The target is a PqqD family chaperone from Streptomyces, a protein involved in lasso peptide biosynthesis.

Target sequence: MTPLMAEQVSVVETEYGMVLLDERTGEYWQLTPSASTIVARLRDGGGVEEAVVALTRAFDVNEETARRDTLALVERLVQLQVMTR

The site spans a stretch of strands, including Val19 and Tyr28 to Gln30, a helical surface bearing Ser34, Ala35, Ile38, Asp69 and Leu73, and the neighboring loops. The binder is a nanobody with three variable loops, CDR1 to CDR3, and is numbered sequentially along its chain.

Starting design: QVQLQESGGGLVQPGGSLRLSCAASGFIIVGVPMYWVRQAPGEGREWVSVISDIGGSTYYADSVKGRFTIARDNVKNTLYLLMDSLKSDDTAVYYCAAEIPSLRTGEPFIHWGQGTQVTVSS

Co-folded model of the target and the binder:
């Protein structure tokens, strides 16, 4: 199942990372380049495995660790109501 | 708003152990370089430990290597410092810090917590 960005959340990509903004509340969250890579792949309709591949290609991280951290990030964003499952 | 809140400090005897926690809000800690930094009375700040990338590569100052362990729980958005074999020289205020690029310039900006006191005394 591919998580989706919540309708009220805007994504601002910068050369320095990504910012997620909840337009209803004004809350925002900064993401680093590695976390931004995960969110970008999921926004494009990719799944967790596609995000894992992107991480292992761009950063010095193995697949098992990349998958664990991807799932943790998704879980956190769902908790924040930034993503839905 | 980026906030870091440390807890878990206290008074401990030499040879004892403590676990410090740093709860983060306003940012997602996944892939964020994060630090433990300490300041003993009358001294400057000393970097103690770093956890730097996705996957958690870790680094330690020589003075704590083998005794302290930095870890993070990405689901709880919390950084930890596990301290074993504490010595009187470890007495300090311990700060959690996170290096987050400025949204205006992209330059790294370090956000600091309030600190938690660790006192090692017999």
């Amino acid at each position: 199942m591919t998580p989706l960005m919540a309708e009220q959340v805007s994504v601002v990509e910068t050369e320095y990372g990504m910012v997620l903004l909840d337009e209803r509340t004004g809350e925002y969250w900064q993401l680093t380049p590695s976390a931004s890579t995960i969110v970008a792949r999921l926004r494009d309709g990719g799944g967790v495995e596609e995000a894992v591949v992107a991480l292992t290609r761009a950063f010095d991280v193995n697949e098992e660790t990349a998958r664990r951290d991807t799932l943790a990030l998704v879980e956190r964003l769902v908790q924040l109501q930034v993503m839905t499952r | 708003q980026v906030q870091l809140q440390e807890s878990g400090g206290g008074l401990v005897q030499p040879g004892g152990s403590l676990r410090l926690s740093c709860a983060a809000s306003g940012f997602i800690i996944v892939g964020v370089p994060m630090y433990w930094v300490r300041q003993a009375p009358g001294e400057g700040r000393e970097w103690v430990s770093v956890i730097s990338d996705i996957g958690g590569s870790t680094y330690y100052a020589d003075s704590v290597k083998g005794r302290f362990t930095i870890a993070r729980d990405n689901v709880k958005n919390t950084l930890y410092l596990l301290m074993d074999s504490l010595k009187s020289d470890d007495t300090a205020v311990y700060y959690c810090a996170a290096e987050i690029p400025s949204l205006r310039t992209g330059e790294p900006f370090i956000h600091w917590g309030q600190g938690t006191q660790v006192t090692v005394s017999s």

Every structure and outcome here comes from a predictive model, and nothing has been measured at the bench. Each step makes one or more swaps in the working design, the best binder so far, and is judged against it.

The first step pairs F27Q in CDR1 with T105V in CDR3, and predicted affinity falls. Neither the start nor this variant can be placed reliably on the target, so contacts cannot explain the loss. Both swaps are dropped.

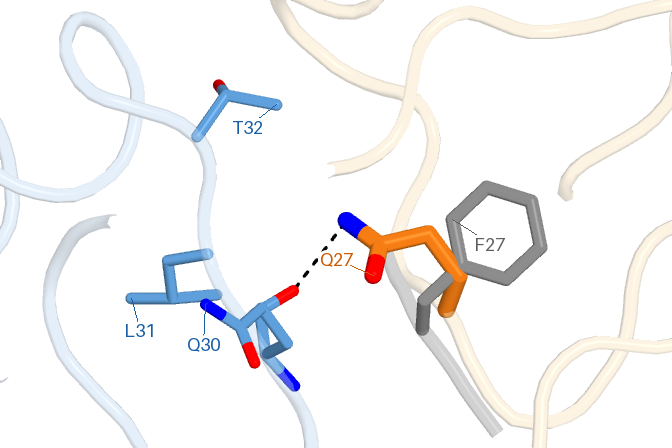
F27Q is shown with target Gln30, Leu31 and Thr32, with the old side chain gray, the new one orange and target residues blue. Dashes in these pictures mark polar contacts in a single prediction; the description keeps to bonds found in a majority of the models.

G55H, in CDR2, is predicted to be harmless but brings no gain. An imidazole ring appears where there was no side chain, yet the binder's placement stays uncertain. Glycine remains.

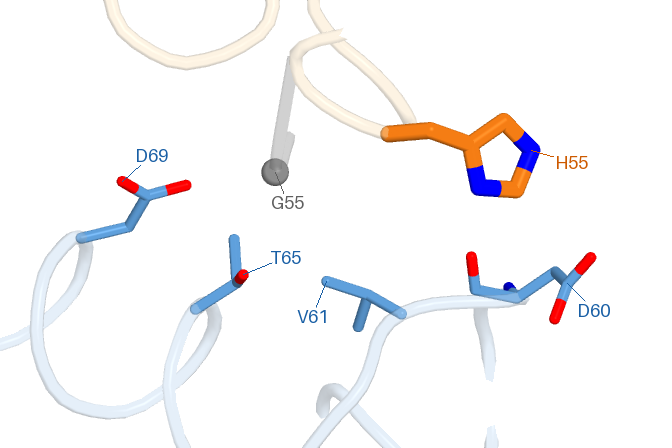
G55H is shown with target Asp60, Val61, Thr65 and Asp69.

G106Y, in CDR3, is inferior by the score and is discarded. A bulky tyrosine may restrict a loop that glycine leaves flexible, but without a dependable pose this is conjecture.

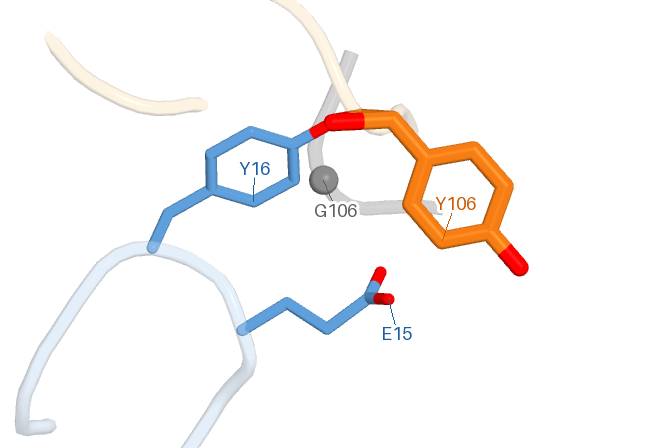
G106Y appears with target Glu15 and Tyr16.

With V30T in CDR1, predicted affinity hardly moves. Threonine keeps valine's branched shape while trading a methyl for a hydroxyl, and the binder still finds no settled position. Valine stays.

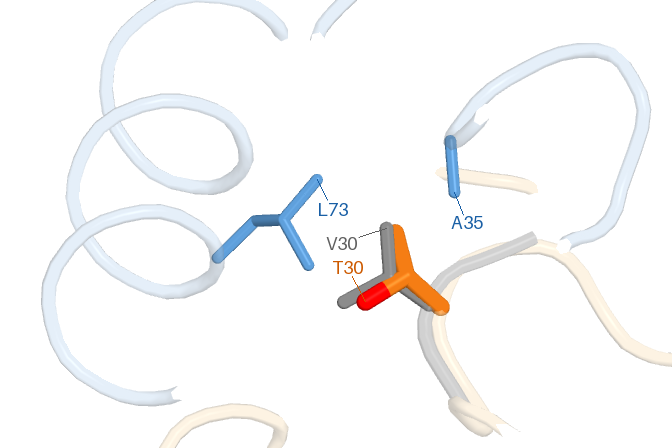
V30T is drawn with target Ala35 and Leu73.

G55S in CDR2 and I100L in CDR3 are together superior by the score, and both enter the working design. The binder now takes a credible pose, with its Leu100 resting against target Gln30 and its Ser55 grazing target Asp60 and Thr65. Leucine branches farther from the backbone than isoleucine and may fit more easily, but the credit cannot be divided between the swaps.

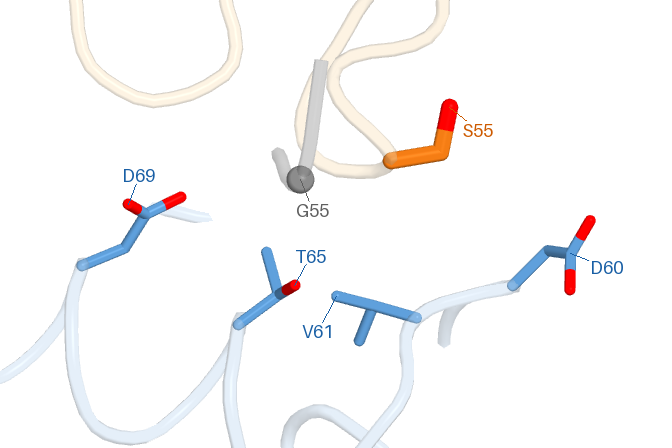
G55S is shown with target Asp60, Val61, Thr65 and Asp69.

Predicted affinity rises sharply with V32A in CDR1, which is kept. Valine lay against target Thr32, whereas alanine only brushes it. Elsewhere, binder Leu103 gains contact with target Gly17, and binder Thr105 loses a backbone hydrogen bond to target Tyr16. The smaller side chain may let the loops seat differently, which would explain how less local contact can give a better design.

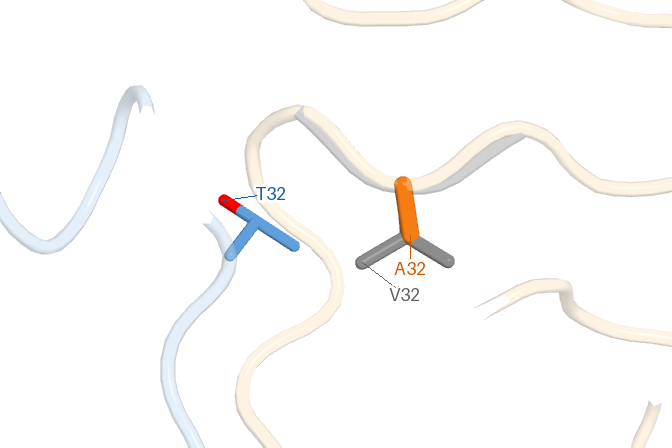
V32A appears with target Thr32.

S55T in CDR2 with R104G in CDR3 is predicted to be harmful, and neither is retained. Before and after, binder position 55 skims target Asp60 and position 104 skims target Tyr16, so the contacts offer no explanation.

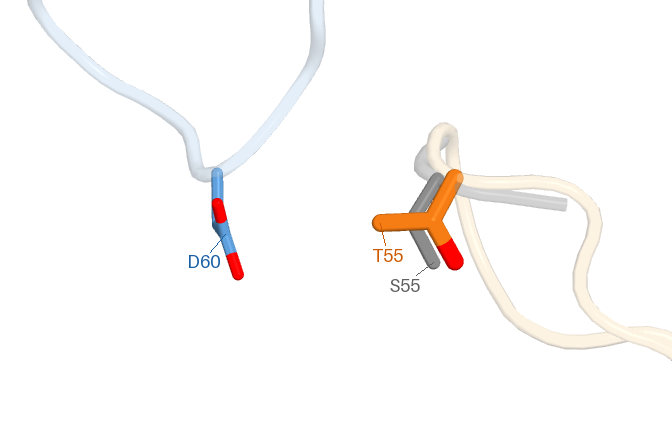
S55T is drawn with target Asp60.

The CDR3 pair L103P and T105E is inferior by the score and is set aside. Binder Leu103 lies against target Gly17, Val19 and Gln30, while proline meets Glu15 and Tyr16 instead. At binder position 105, glutamate gives up threonine's light touch on Tyr16 and finds no lasting partner. Either change could account for the decline.

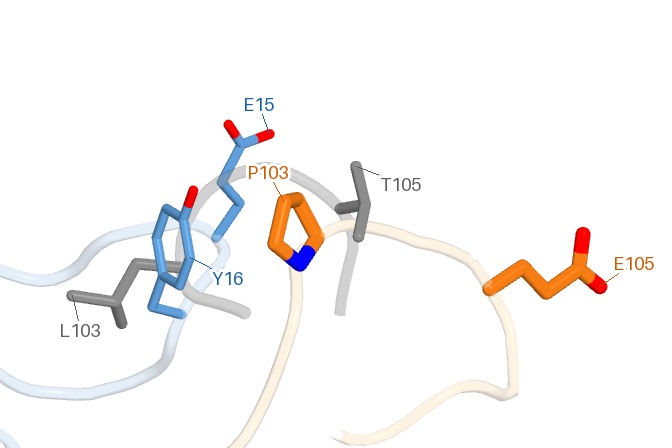
L103P and T105E are shown with target Glu15 and Tyr16, the old binder overlaid on the new pose.

L103P alone also lowers predicted affinity, so leucine stays. Proline makes only glancing contact with target Thr14, Tyr16 and Gln30, and a restored backbone hydrogen bond from binder Thr105 to Tyr16 does not make up the difference. Proline's short ring probably cannot cover the surface around target Gly17 and Val19 as leucine does.

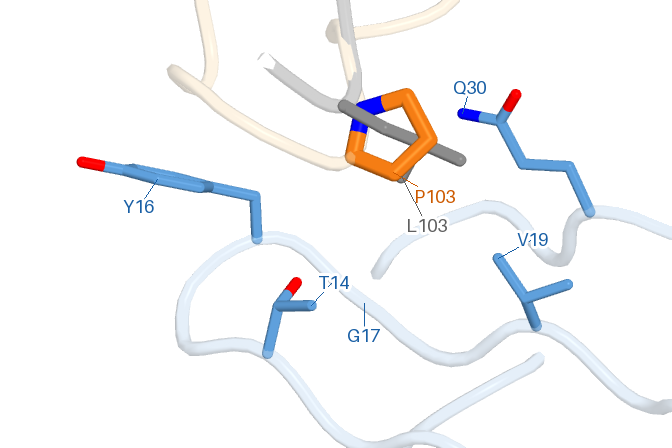
L103P appears with target Thr14, Tyr16, Gly17, Val19 and Gln30.

G31E in CDR1 with L103I in CDR3 is far inferior by the score and is rejected. Binder Gly31 had sat lightly against target Thr32 and Ser34, but the variant has no reliable pose. Glutamate may crowd that spot, or isoleucine may fit poorly where leucine lay; this step cannot tell which.

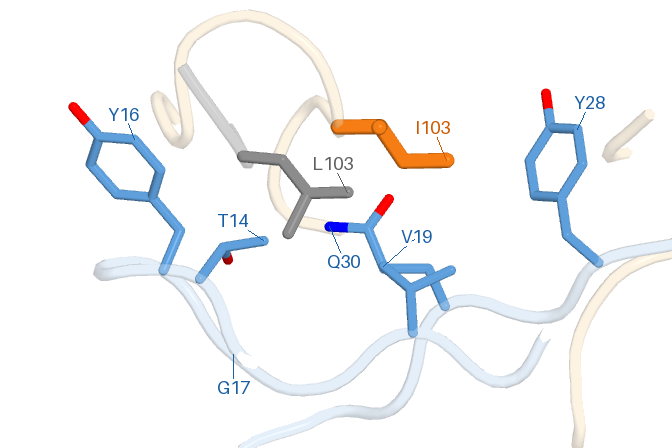
L103I is drawn with target Thr14, Tyr16, Gly17, Val19, Tyr28 and Gln30.

I28A, in CDR1, sends predicted affinity steeply down and is not kept. Binder Ile28 nestles against target Trp29 and Leu31 while its backbone hydrogen bonds to that of target Gln30. With alanine, the whole placement becomes uncertain. The large hydrophobic side chain probably holds this backbone pairing in place and shields it from water.

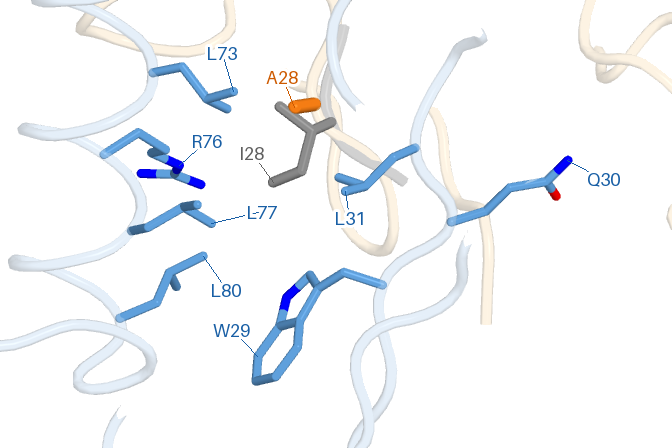
I28A is shown with target Trp29, Gln30, Leu31, Leu73, Arg76, Leu77 and Leu80.

V30Q in CDR1 and L100T in CDR3 are predicted to be harmful together, and both are dropped. Binder Gln30 keeps valine's backbone hydrogen bond to target Thr32 and its contacts with target Asp69 and Leu73, and adds a hydrogen bond to the Asp69 backbone. Binder Phe27 also gains contact with Thr32. Binder Thr100, however, scarcely reaches target Gln30. That lost packing, or the cost of stripping water from glutamine, may outweigh the additions.

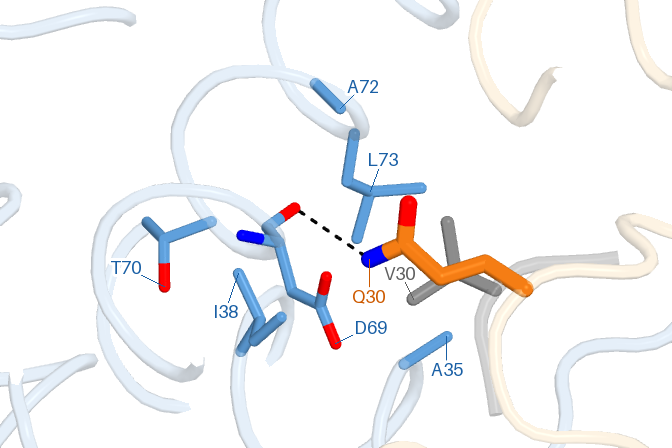
V30Q appears with target Ala35, Ile38, Asp69, Thr70, Ala72 and Leu73.

With G26W and G31D, both in CDR1, predicted affinity falls greatly, and the glycines stay. Binder Gly26 had formed a backbone-to-backbone hydrogen bond with target Gln30, and Gly31 had lain beside target Thr32 and Ser34. No trustworthy pose survives. Either new side chain could prevent the loop from lying close along the target.

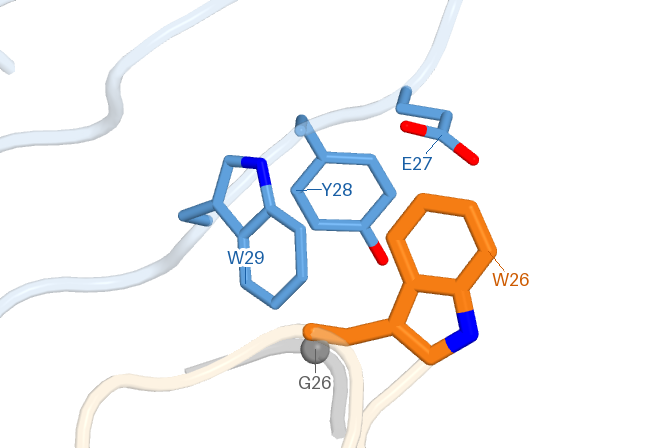
G26W is drawn with target Glu27, Tyr28 and Trp29.

I54F, in CDR2, is about level by the score and is not adopted. Phenylalanine preserves isoleucine's contacts with target Ser34, Phe59 and Val61 and extends to Thr65, while binder Ile28 picks up target Leu73. Touching more residues does not in itself improve a design.

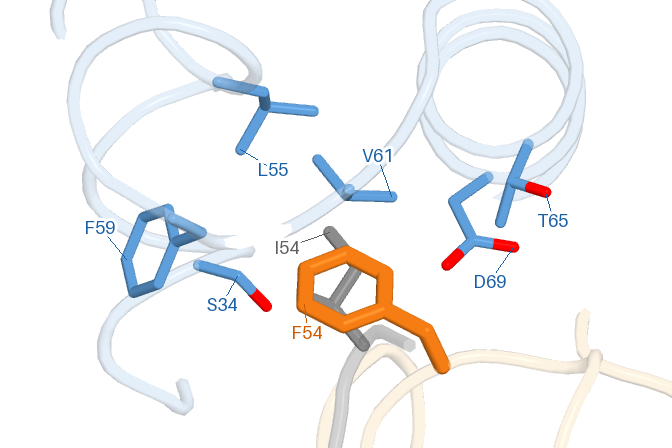
I54F is shown with target Ser34, Leu55, Phe59, Val61, Thr65 and Asp69.

V30L, in CDR1, is predicted to be very helpful and joins the working design. The backbone hydrogen bond to target Thr32 and the contact with Asp69 persist, but the side chain exchanges target Leu73 for Ser34, Ala35 and Ile38. Leucine's extra reach appears to fill a largely nonpolar recess among the helices. This fits the earlier variants, since threonine adds no length and glutamine adds a polar tip, though neither was a clean comparison.

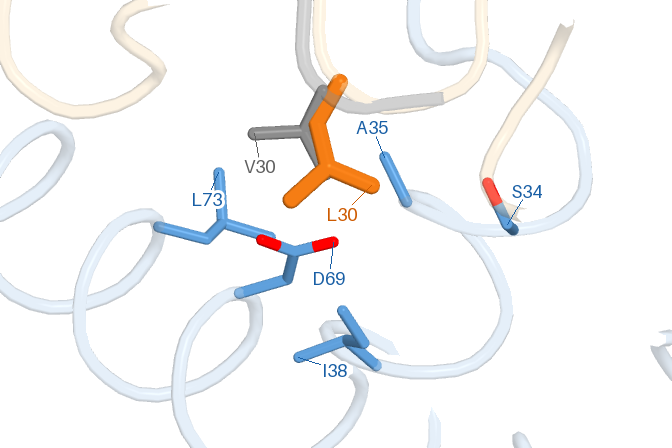
V30L appears with target Ser34, Ala35, Ile38, Asp69 and Leu73.

G31A in CDR1 with L100I in CDR3 is far inferior by the score and is discarded. The binder, which had set Gly31 near target Thr32 and Ser34 and Leu100 against target Gln30, can no longer be placed with confidence. Every replacement of Gly31 so far has accompanied such a collapse, suggesting little room even for a methyl group. Each came with a second swap, however, and this one reverses part of an earlier gain.

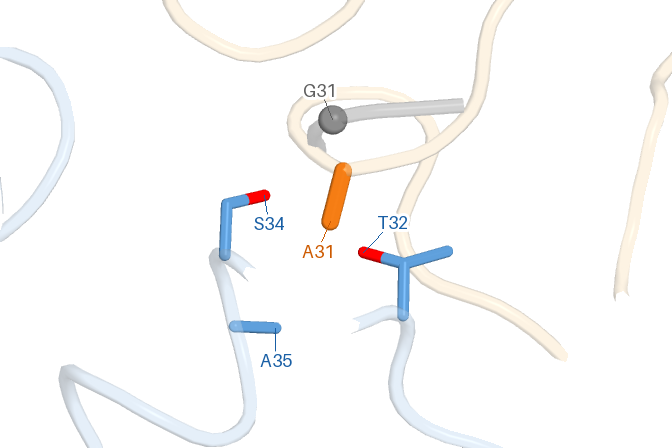
G31A is drawn with target Thr32, Ser34 and Ala35.

Predicted affinity falls with I54W in CDR2, so isoleucine remains. Tryptophan still meets target Ser34, Leu55 and Val61 but loses Phe59. Since phenylalanine was tolerated earlier, the larger double ring may exceed the space available.

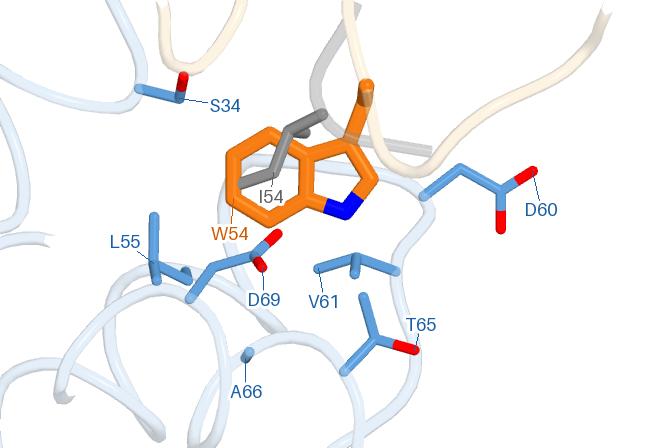
I54W is shown with target Ser34, Leu55, Asp60, Val61, Thr65, Ala66 and Asp69.

I54S is predicted to be harmless, though it earns no place in the working design. Serine retains contact with target Phe59 and gives up Ser34, Leu55 and Val61. That this costs so little suggests that isoleucine's packing here contributes only modestly.

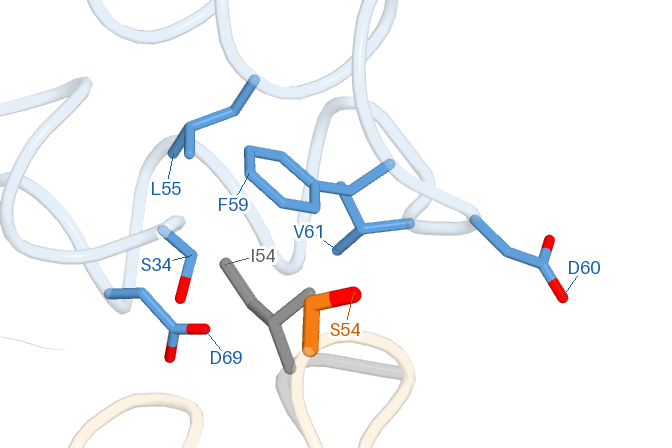
I54S appears with target Ser34, Leu55, Phe59, Asp60, Val61 and Asp69.

T105S, in CDR3, leaves predicted affinity essentially unchanged, and threonine is retained. Both residues just graze target Tyr16, so the methyl group that distinguishes them seems to matter little.

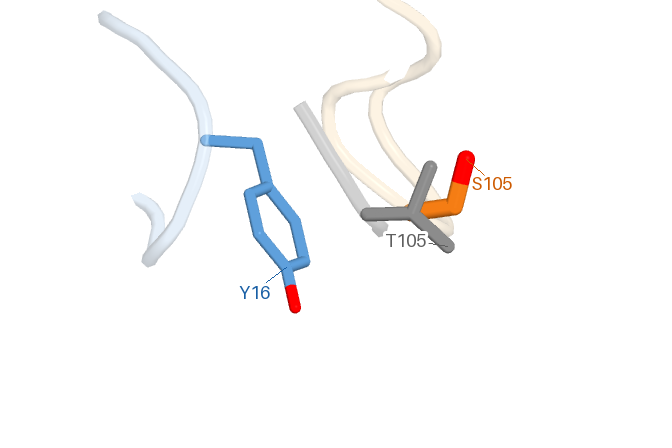
T105S is drawn with target Tyr16.

The best design of the series carries V30L, V32A, G55S and I100L. It is far superior to the start by the score, and its interface is predicted with confidence.

Final design: QVQLQESGGGLVQPGGSLRLSCAASGFIILGAPMYWVRQAPGEGREWVSVISDISGSTYYADSVKGRFTIARDNVKNTLYLLMDSLKSDDTAVYYCAAELPSLRTGEPFIHWGQGTQVTVSS

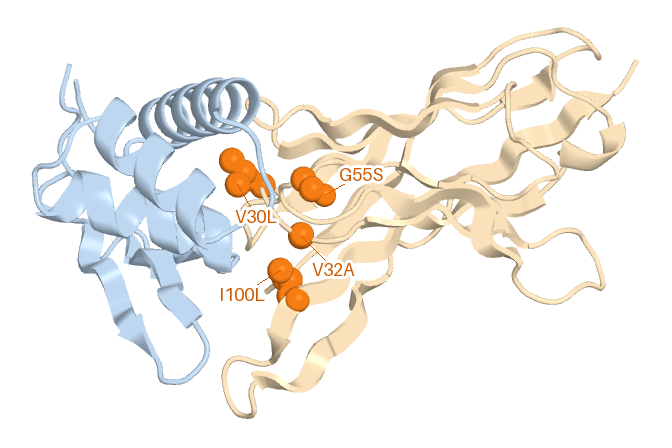
The final complex is shown with the target pale blue, the binder pale orange and the side chains that differ from the start as orange spheres.

Against this target, the predictions favor a CDR1 that lies close along the target backbone, with binder Gly26 and Ile28 hydrogen bonded to target Gln30 and binder Leu30 to target Thr32. This loop does best with sizable aliphatic side chains at 28, against target Trp29 and Leu31, and at 30, reaching target Ala35 and Ile38. Small residues suit the next positions: probably glycine at 31, and alanine at 32. In CDR3, leucine is favored at 103, over target Gly17, Val19 and Gln30, and probably at 100, although that position was never changed alone. The binder's framework completes the modelled interface, with Gln1 and Asn74 hydrogen bonded to target Tyr28 and Asp69, and Val75 and Asn77 against the helix bearing target Ala72 and Arg76.

Binder positions 54 and 105 are more forgiving, each accepting serine. The predictions argue against alanine at 28, proline at 103 and tryptophan at 54 and, on the evidence of paired swaps only, against replacing Gly31 or putting a bulky residue at 26.